Nanobody substitutions against an insect CBM39 domain

The target was the CBM39 domain of the beta-1,3-glucan-binding protein from the moth Hyphantria cunea. The site was a largely nonpolar stretch of beta strands and the loops beside it, and the binder was a nanobody of 120 residues.

Target sequence: YQVPQVTVQALKPRGFKASIPDSPSVSLFVFQGNINRAISKSDIGTISGEILKAKDGRWTFEDPNVELKVGDVVNYYVVVVSNRGGYIKDNLSFTVSALED

Starting nanobody: QVQLVESGGGLVQPGGSLRLSCAASGFPFRPYDFTWVRQAPGKGPEWIAVIYYDGSTRRTDSTKGRFTISRDNAKNTLYLQMTSLKPEDTALYYCAKLGLGDRPDEIDYRGPGTQVTVSS

Co-folded model of the target and the binder:
Amino acid sequence: YQVPQVTVQALKPRGFKASIPDSPSVSLFVFQGNINRAISKSDIGTISGEILKAKDGRWTFEDPNVELKVGDVVNYYVVVVSNRGGYIKDNLSFTVSALED
Amino acid sequence: QVQLVESGGGLVQPGGSLRLSCAASGFPFRPYDFTWVRQAPGKGPEWIAVIYYDGSTRRTDSTKGRFTISRDNAKNTLYLQMTSLKPEDTALYYCAKLGLGDRPDEIDYRGPGTQVTVSS
Repeated sequence: YQVPQVTVQALKPRGFKASIPDSPSVSLFVFQGNINRAISKSDIGTISGEILKAKDGRWTFEDPNVELKVGDVVNYYVVVVSNRGGYIKDNLSFTVSALED
Repeated sequence: QVQLVESGGGLVQPGGSLRLSCAASGFPFRPYDFTWVRQAPGKGPEWIAVIYYDGSTRRTDSTKGRFTISRDNAKNTLYLQMTSLKPEDTALYYCAKLGLGDRPDEIDYRGPGTQVTVSS
């Protein structure tokens, strides 16, 4: 298993989403990120969560209260559990270019 | 920072019970597997039990089913329930965080341990 590309969205007036496509073998999706500050794997981020169930074909972390602005950088890593194996994708960043709704 | 802090050890009489706790912080607890290990004076480390991220467990035959590992993902805490304690169970007990699932058996981080002493 390889962690697929993470889809990340900054929302207006507030909110943040990160998601990956579902796969039959996936059972857990973890997101850990910081805004405008570095994060290393095994850190707890200021925007973080664990997703236990896929919806509509995707594993989606959502924080509806995070306020982001154009130019903010979300530094993050994710952990995906697949077939009882844990897989990390780290050293990821997302620069907010626009807010979506 | 990764931290694992054990508690619940102490002096207990043979036949007694103890529940050890391992409080974890500084990392996302849920995706990791954990283990309890003990080390008696003058001996090498002995693996007691492993609990996987999904709550399934394996344990050593040497404790004859007297020890049960469990986890509480809401409290980021690992437990070892010990029953029918014997003098040969006297050891330093520590919890350890294992590497992610494709790196089996390797301890990534361990706590300082809690002493269990079983004597009359």

All structures and outcomes here were computational predictions, untested by experiment. Numbering runs sequentially along each chain and follows no antibody scheme.

At the start, all three of the nanobody's binding loops, or CDRs, reached the site. In CDR1, Phe27 lay against target Ser42, and Pro28 against target Ser42 and Ile44. Binder Arg30 crossed target Leu28 and Leu52 and formed a salt bridge with target Glu50, while binder Pro31 rested on target Leu28, Val30 and Val79. In CDR2, Tyr53 met target Ser27, Val81 and Arg84, and Asp54 and Ser56 made polar contacts with that arginine. In CDR3, Leu100 covered target Gly86 and Ile88. Each round made one substitution in the running best and was judged against it.

Round 1. The binder received tyrosine in place of Arg58, a CDR2 residue with no consistent contact with the target. The design was about level by the score, and the starting nanobody remained the running best. The variant could not be placed reliably on the target, so little could be learned about exchanging a charge for a ring here.

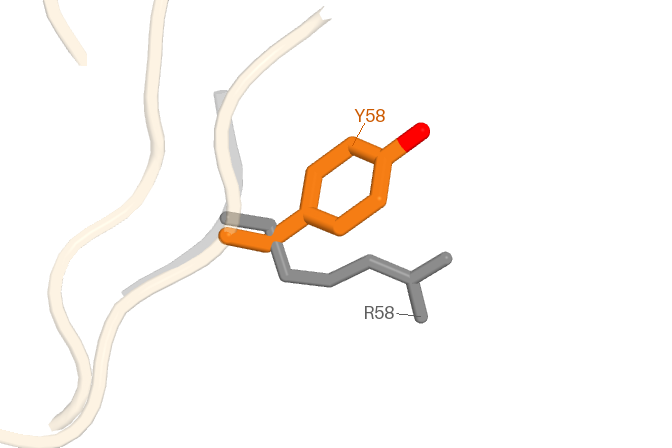
Tyrosine (orange) in place of binder Arg58 (gray), with no target residue (blue in close-ups) near enough to be drawn. Throughout, dashed lines are the polar contacts of just the one model drawn; some don't hold up in repeat predictions, and the text doesn't count them.

Round 2. Asparagine was put in place of Pro31 in CDR1, where the proline ring sat on target Leu28, Val30 and Val79. Predicted affinity was lower, and the substitution was dropped. No dependable model of the complex emerged. A polar amide was probably a poor match for these hydrocarbon side chains, which offer no hydrogen bonds to repay the loss of water.

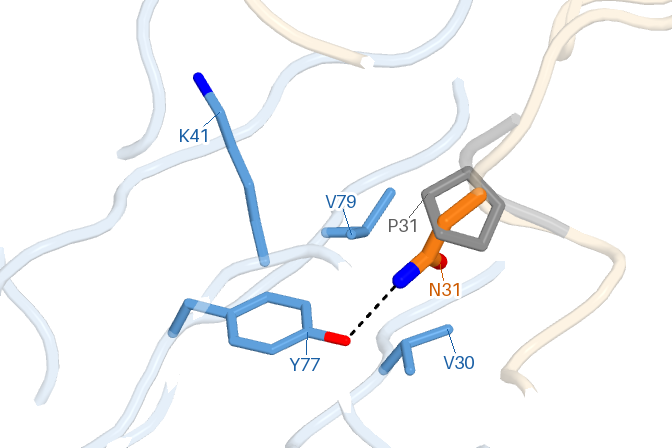
Asparagine in place of binder Pro31, with the old binder laid onto the new pose, near target Val30, Lys41, Tyr77 and Val79.

Round 3. Glutamine in place of Ser56 lengthened a CDR2 side chain that hydrogen-bonded to target Arg84. This was predicted to be harmless but no real help, and it was not kept. Glutamine preserved the bond and also leaned on the arginine, as did binder Tyr52, while binder Tyr32 bonded to target Ser42. However, binder Pro28 left target Ile44, and binder Arg30 lost its salt bridge to target Glu50. Gains and losses may have cancelled.

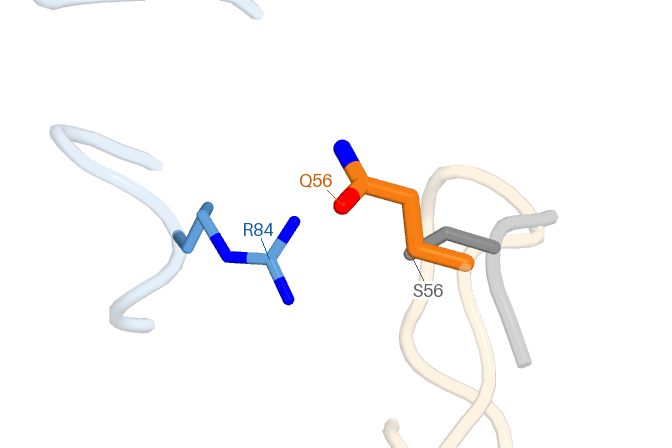
Glutamine in place of binder Ser56, beside target Arg84.

Round 4. CDR1 took isoleucine in place of Gly26, which only grazed the target loop of Ser42, Asp43 and Ile44. The modelled interaction got weaker, so glycine stayed. The variant's placement was uncertain. Glycine allows backbone angles that a branched residue resists, so isoleucine may have distorted the start of CDR1.

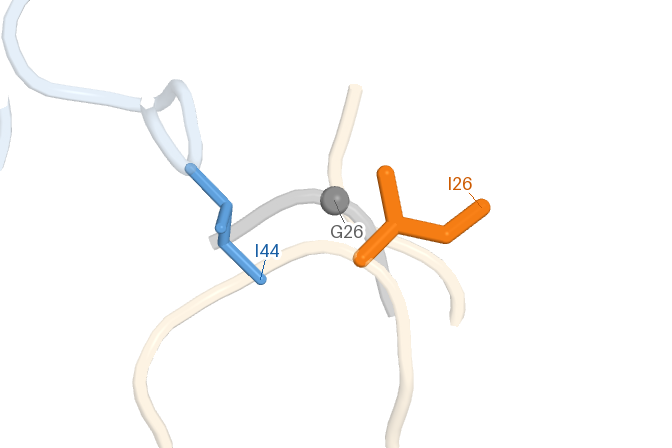
Isoleucine in place of binder Gly26, near target Ile44.

Round 5. Phenylalanine in place of Tyr53 removed a hydroxyl from CDR2. The tyrosine had hydrogen-bonded to target Ser27 and lain against target Val81 and Arg84. The variant was superior by the score and became the running best. The ring kept its contacts with Val81 and Arg84 without the hydrogen bond, suggesting that aromatic packing was what mattered here. The contacts alone did not explain the gain.

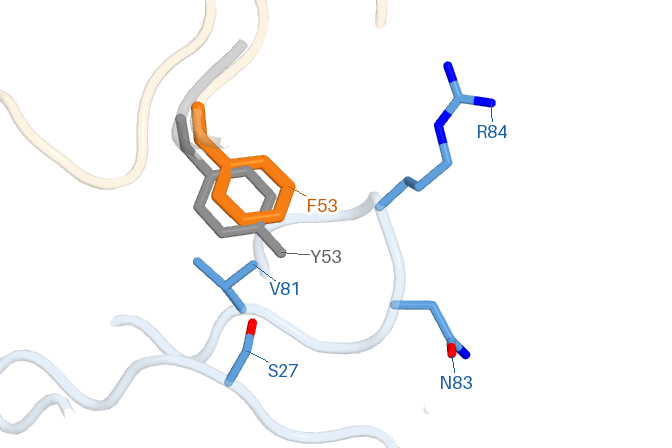
Phenylalanine in place of binder Tyr53, among target Ser27, Val81, Asn83 and Arg84.

Round 6. Phenylalanine was tried in place of Pro31, the CDR1 residue seated on target Leu28, Val30 and Val79. Predicted affinity was far lower, and proline was retained. The prediction settled on no clear binding arrangement. Nonpolar character was apparently not enough: a large ring may have overfilled the space, and the loop may also have needed proline's constrained backbone.

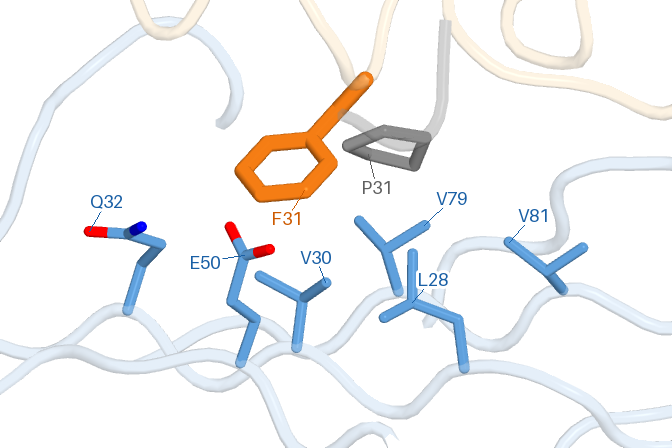
Phenylalanine in place of binder Pro31, with target Leu28, Val30, Val79 and their neighbours.

Round 7. The binder was given serine in place of Phe27, a CDR1 residue that now only brushed target Ser42 and Ile44. The substitution was predicted to be harmful and was discarded. There was no trustworthy pose to inspect. Since the phenylalanine had so little contact to lose, its ring may have served mainly to support CDR1 from within the nanobody.

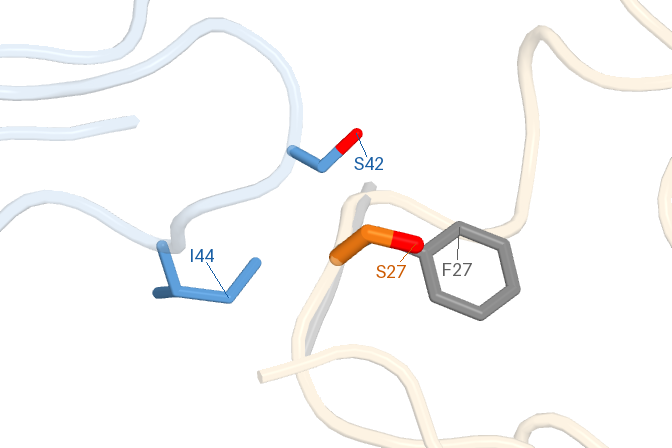
Serine in place of binder Phe27, near target Ser42 and Ile44.

Round 8. Aspartate in place of Tyr52 brought a negative charge to a CDR2 position that had only glancing contact with target Arg84. The modelled interaction got stronger, and the running best now carried Asp52 and Phe53. The aspartate had no lasting target contact. Binder Pro28 settled on target Ser42, and binder Phe53 came off target Arg84. Longer-range attraction to the arginine or a shift in CDR2 might have helped, but the contacts established neither.

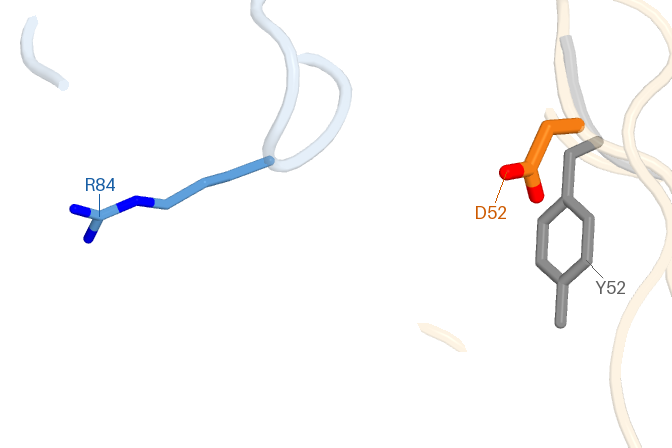
Aspartate in place of binder Tyr52, near target Arg84.

Round 9. Tyrosine in place of Phe53 restored the CDR2 hydroxyl, this time next to binder Asp52. The phenylalanine had been resting on target Leu28 and Val81. Predicted affinity was essentially unchanged, and Phe53 stayed. Tyrosine bonded to target Ser27 and lay against target Val81 and Arg84. Binder Gln1 gained hydrogen bonds to target Ser42 and Asp43, binder Pro28 traded target Ser42 for Tyr77, and binder Leu100 lost target Val79. Compared with round 5, this suggested that the hydroxyl's cost depended on its surroundings.

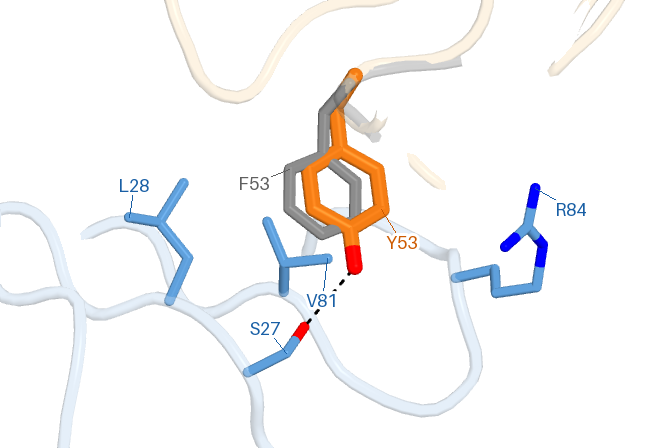
Tyrosine in place of binder Phe53, among target Ser27, Leu28, Val81 and Arg84.

Round 10. Isoleucine in place of Gly26 was tested with the altered CDR2 present. The CDR1 glycine still skimmed target Ser42, Asp43 and Ile44. The design was inferior by the score and was set aside. Isoleucine touched that loop just as lightly. Binder Phe27 and Phe53 gained contact with target Ser42 and Arg84, respectively, while binder Pro28 lost target Ser42 and binder Leu100 lost target Val79. The added bulk seemed to shift the interface without contributing packing of its own.

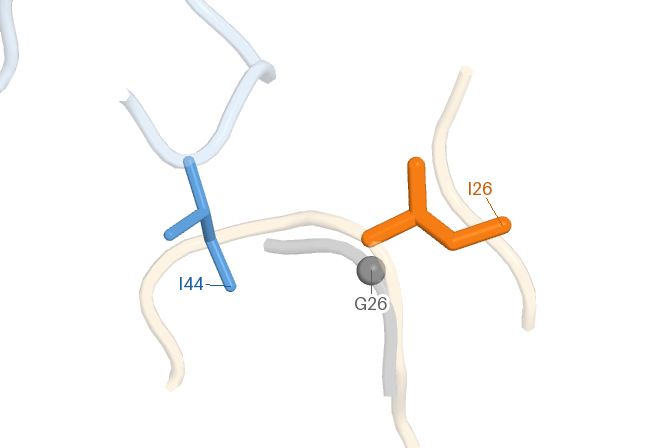
Isoleucine in place of binder Gly26, alongside target Ile44.

Round 11. Alanine went in place of Pro28, whose ring pressed against target Ser42 from CDR1. The modelled interaction got weaker, and the running best stood. Alanine made only faint contact with target Gln32, Ile44 and Tyr77. Removing the ring probably cost both a snug fit and some loop stiffness.

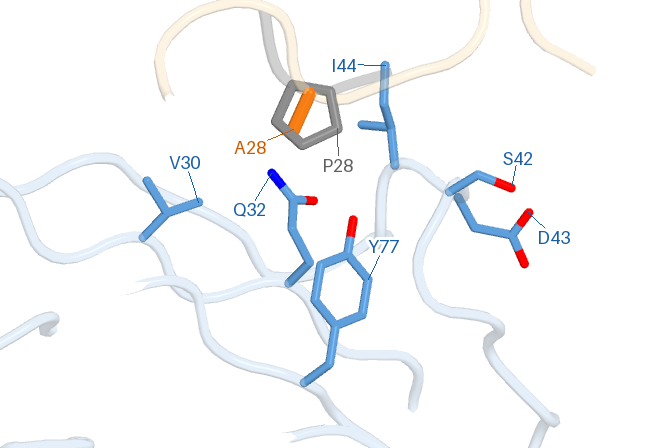
Alanine in place of binder Pro28, with target residues including Gln32, Ser42, Ile44 and Tyr77.

Round 12. Tyrosine in place of Pro28 put a large aromatic residue at the same CDR1 contact with target Ser42. The variant was slightly inferior by the score and was not adopted. Tyrosine reached target Val30, Gln32 and Ile44, hydrogen-bonded to target Glu50, and made a backbone-to-backbone hydrogen bond with target Ser42. Binder Asp102 also bonded to target Tyr87. These additions may have repaid much, though not all, of the loss of proline's shape and rigidity.

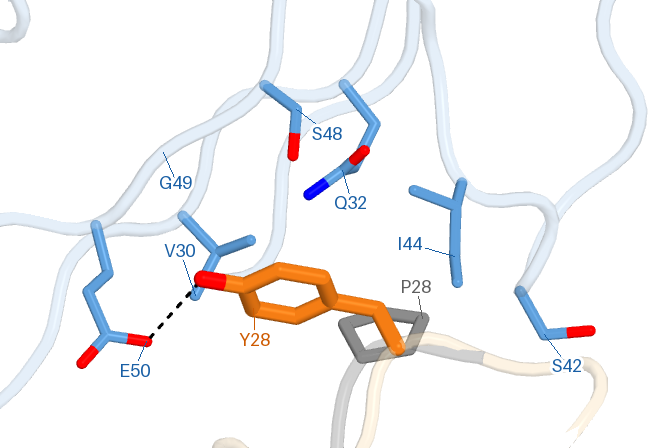
Tyrosine in place of binder Pro28, with target residues including Val30, Gln32, Ser42, Ile44 and Glu50.

Round 13. CDR1 received threonine in place of Tyr32, which hydrogen-bonded to target Ser42. This was predicted to be very harmful, and tyrosine was kept. Threonine found no stable partner on the target. Binder Gln1 and Val2 engaged target Ser42 instead, binder Pro28 moved from that serine to target Val30, and binder Leu100 lost target Val79. Although threonine also has a hydroxyl, it was probably too short to bridge the gap or fill the ring's space.

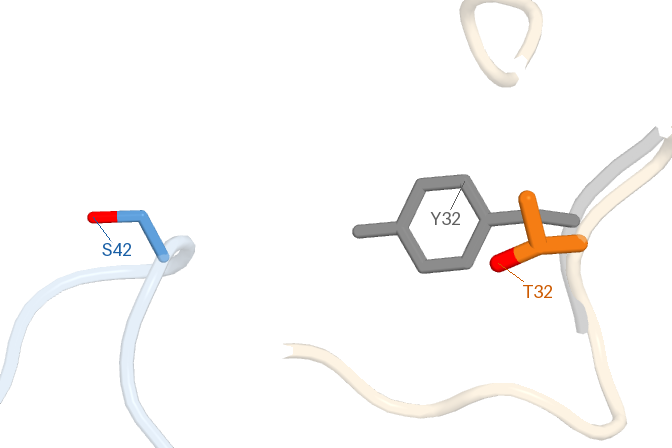
Threonine in place of binder Tyr32, near target Ser42.

Round 14. Methionine in place of Phe27 exchanged a CDR1 ring, lightly touching target Ser42 and Ile44, for a flexible nonpolar chain. The modelled interaction got much weaker, and the substitution was rejected. Methionine touched the same residues just as faintly, but other contacts shifted. Binder Pro28 went from target Ser42 to Ile44, binder Val2 met target Ser42, binder Tyr32 bonded to the backbone of target Lys41, and binder Leu100 left target Gly86. This fitted the idea that phenylalanine held CDR1 in shape.

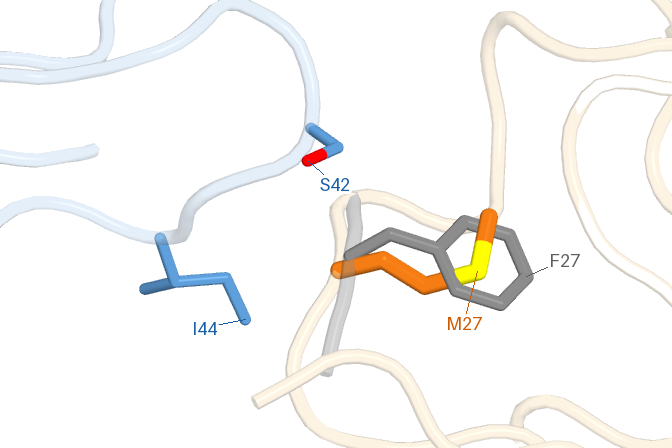
Methionine in place of binder Phe27, near target Ser42 and Ile44.

Round 15. Tryptophan was put in place of Phe27, giving a larger aromatic group at this CDR1 position on the fringe of target Ser42 and Ile44. The design was far inferior by the score, so Phe27 remained. Its binding geometry could not be predicted with confidence. With serine and methionine also disfavored, the position seemed to need phenylalanine's particular size and shape.

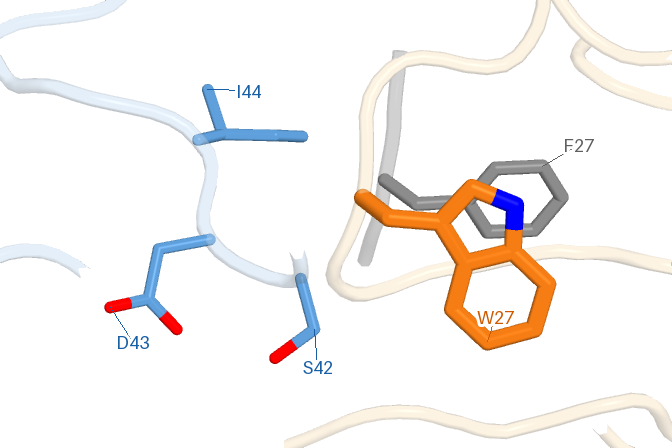
Tryptophan in place of binder Phe27, near target Ser42, Asp43 and Ile44.

Round 16. Histidine in place of Pro28 introduced a polar ring where CDR1 leaned on target Ser42. Predicted affinity was much lower, and the running best was unchanged. No convincing pose was found. Histidine may have given up proline's rigidity without the compensating contacts that tyrosine made, though this remained a guess.

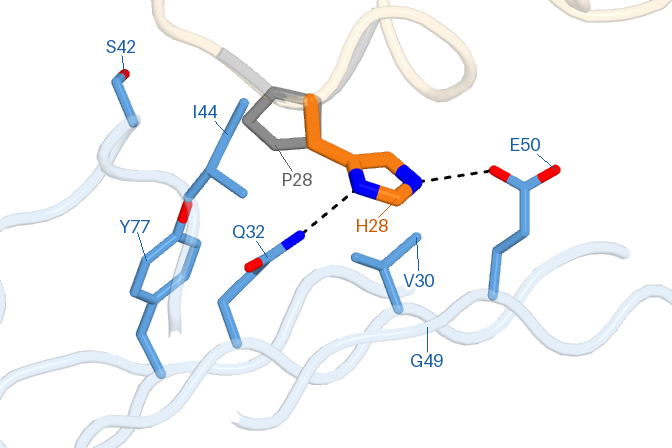
Histidine in place of binder Pro28, with target residues including Val30, Gln32, Ser42, Ile44 and Glu50.

Round 17. CDR2 took tryptophan in place of Phe53, which lay on target Leu28 and Val81. The substitution was predicted to be helpful, and Trp53 joined Asp52 in the running best. Tryptophan kept those contacts and extended onto target Ser27. Its broader ring probably covered more of the strand surface, shielding the leucine and valine from water.

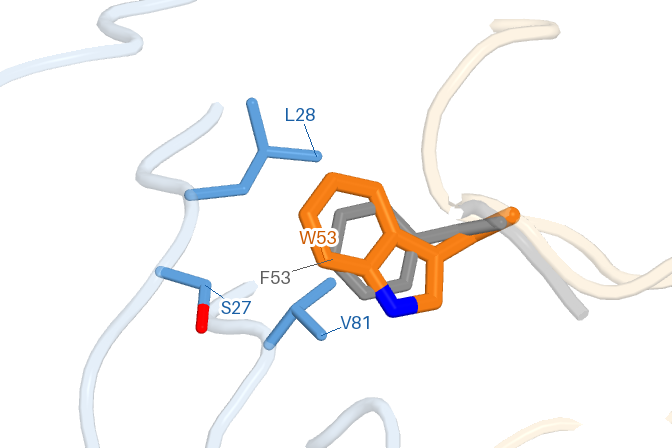
Tryptophan in place of binder Phe53, beside target Ser27, Leu28 and Val81.

Round 18. Tyrosine in place of Pro28 was tried in the Trp53 design, where the CDR1 proline touched target Gln32 and Ser42. Predicted affinity was lower, and proline stayed. Tyrosine again met target Val30, Gln32 and Ile44 and bonded to target Glu50, but lacked the backbone bond of round 12. Binder Trp53 gained target Leu52, binder Asp102 bonded to target Tyr87, binder Leu100 traded target Val79 for Ile88, and binder Arg30 lost target Leu28. Making room for the ring may have displaced more useful packing.

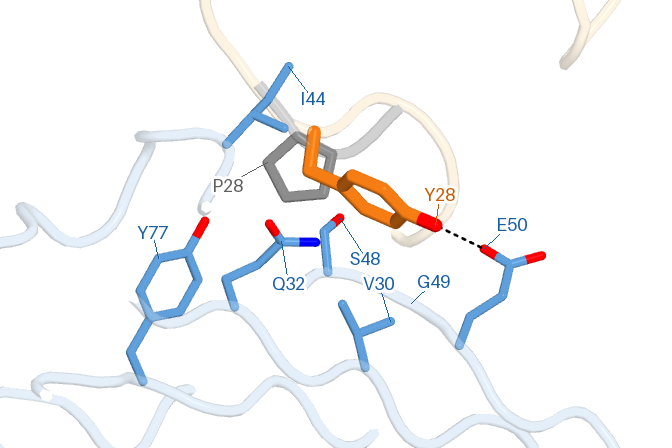
Tyrosine in place of binder Pro28, with target residues including Val30, Gln32, Ile44, Glu50 and Tyr77.

Round 19. The binder received tryptophan in place of Pro31, the CDR1 residue covering target Val30 and Val79. The modelled interaction got far weaker, and the substitution was dropped. The variant had no reliable position on the target. Together with asparagine and phenylalanine, it suggested that this spot suited a compact, rigid, nonpolar residue and tolerated bulk least.

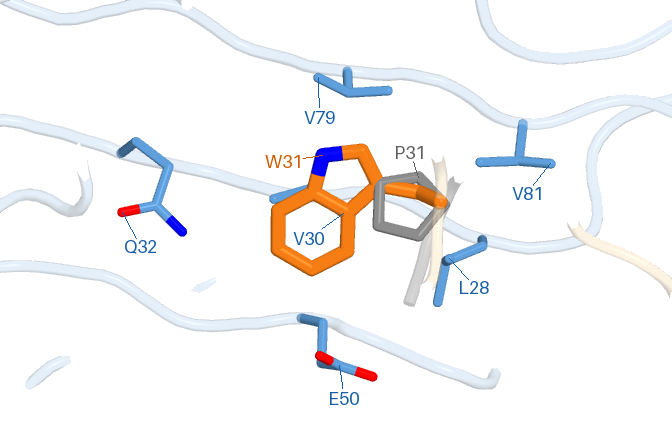
Tryptophan in place of binder Pro31, with target Leu28, Val30, Val79 and their neighbours.

The best design overall came from round 17, with aspartate in place of Tyr52 and tryptophan in place of Tyr53. It was far superior to the start by the score, although its interface was predicted with only moderate confidence.

Final nanobody: QVQLVESGGGLVQPGGSLRLSCAASGFPFRPYDFTWVRQAPGKGPEWIAVIDWDGSTRRTDSTKGRFTISRDNAKNTLYLQMTSLKPEDTALYYCAKLGLGDRPDEIDYRGPGTQVTVSS

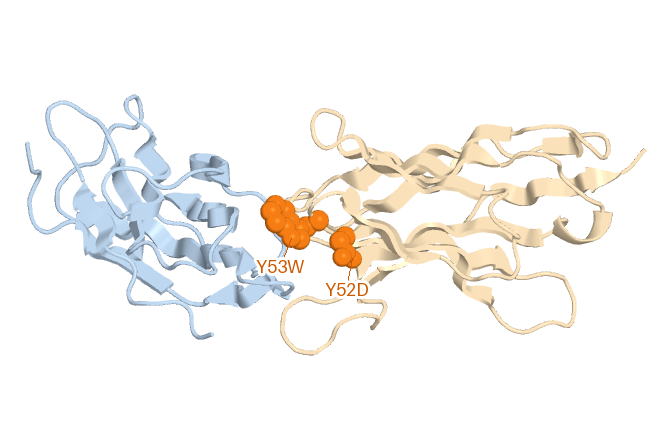
The whole final complex, with the target in pale blue, the binder in pale orange and the side chains that differ from the start as orange spheres.

The predictions favored a binder that covered the target's nonpolar strands with its original CDR1 intact. Binder Pro28 sat on target Gln32 and Ser42, and binder Pro31 on target Val30 and Val79. Between them, binder Arg30 laid its long side chain along target Leu28 and Leu52 and paired its charge with target Glu50. From CDR3, Leu100 covered target Val79 and Gly86, and Gly101 formed a backbone hydrogen bond with that target glycine. Binder Arg30, Leu100 and Gly101 were never varied, so their importance was inferred from contacts alone.

In CDR2, the predictions favored a broad aromatic ring at position 53, with tryptophan over target Ser27, Leu28 and Val81 the best of those tried. They also preferred aspartate to tyrosine at position 52, for reasons the contacts left open. They argued against isoleucine at binder Gly26, against shortening binder Tyr32 to threonine, and against every replacement tried for binder Phe27, Pro28 and Pro31, with large rings at position 31 among the most costly. By these predictions, the target wanted broad nonpolar cover from CDR2 and compact prolines from CDR1, and extra hydrogen bonds were no reason to disturb that fit.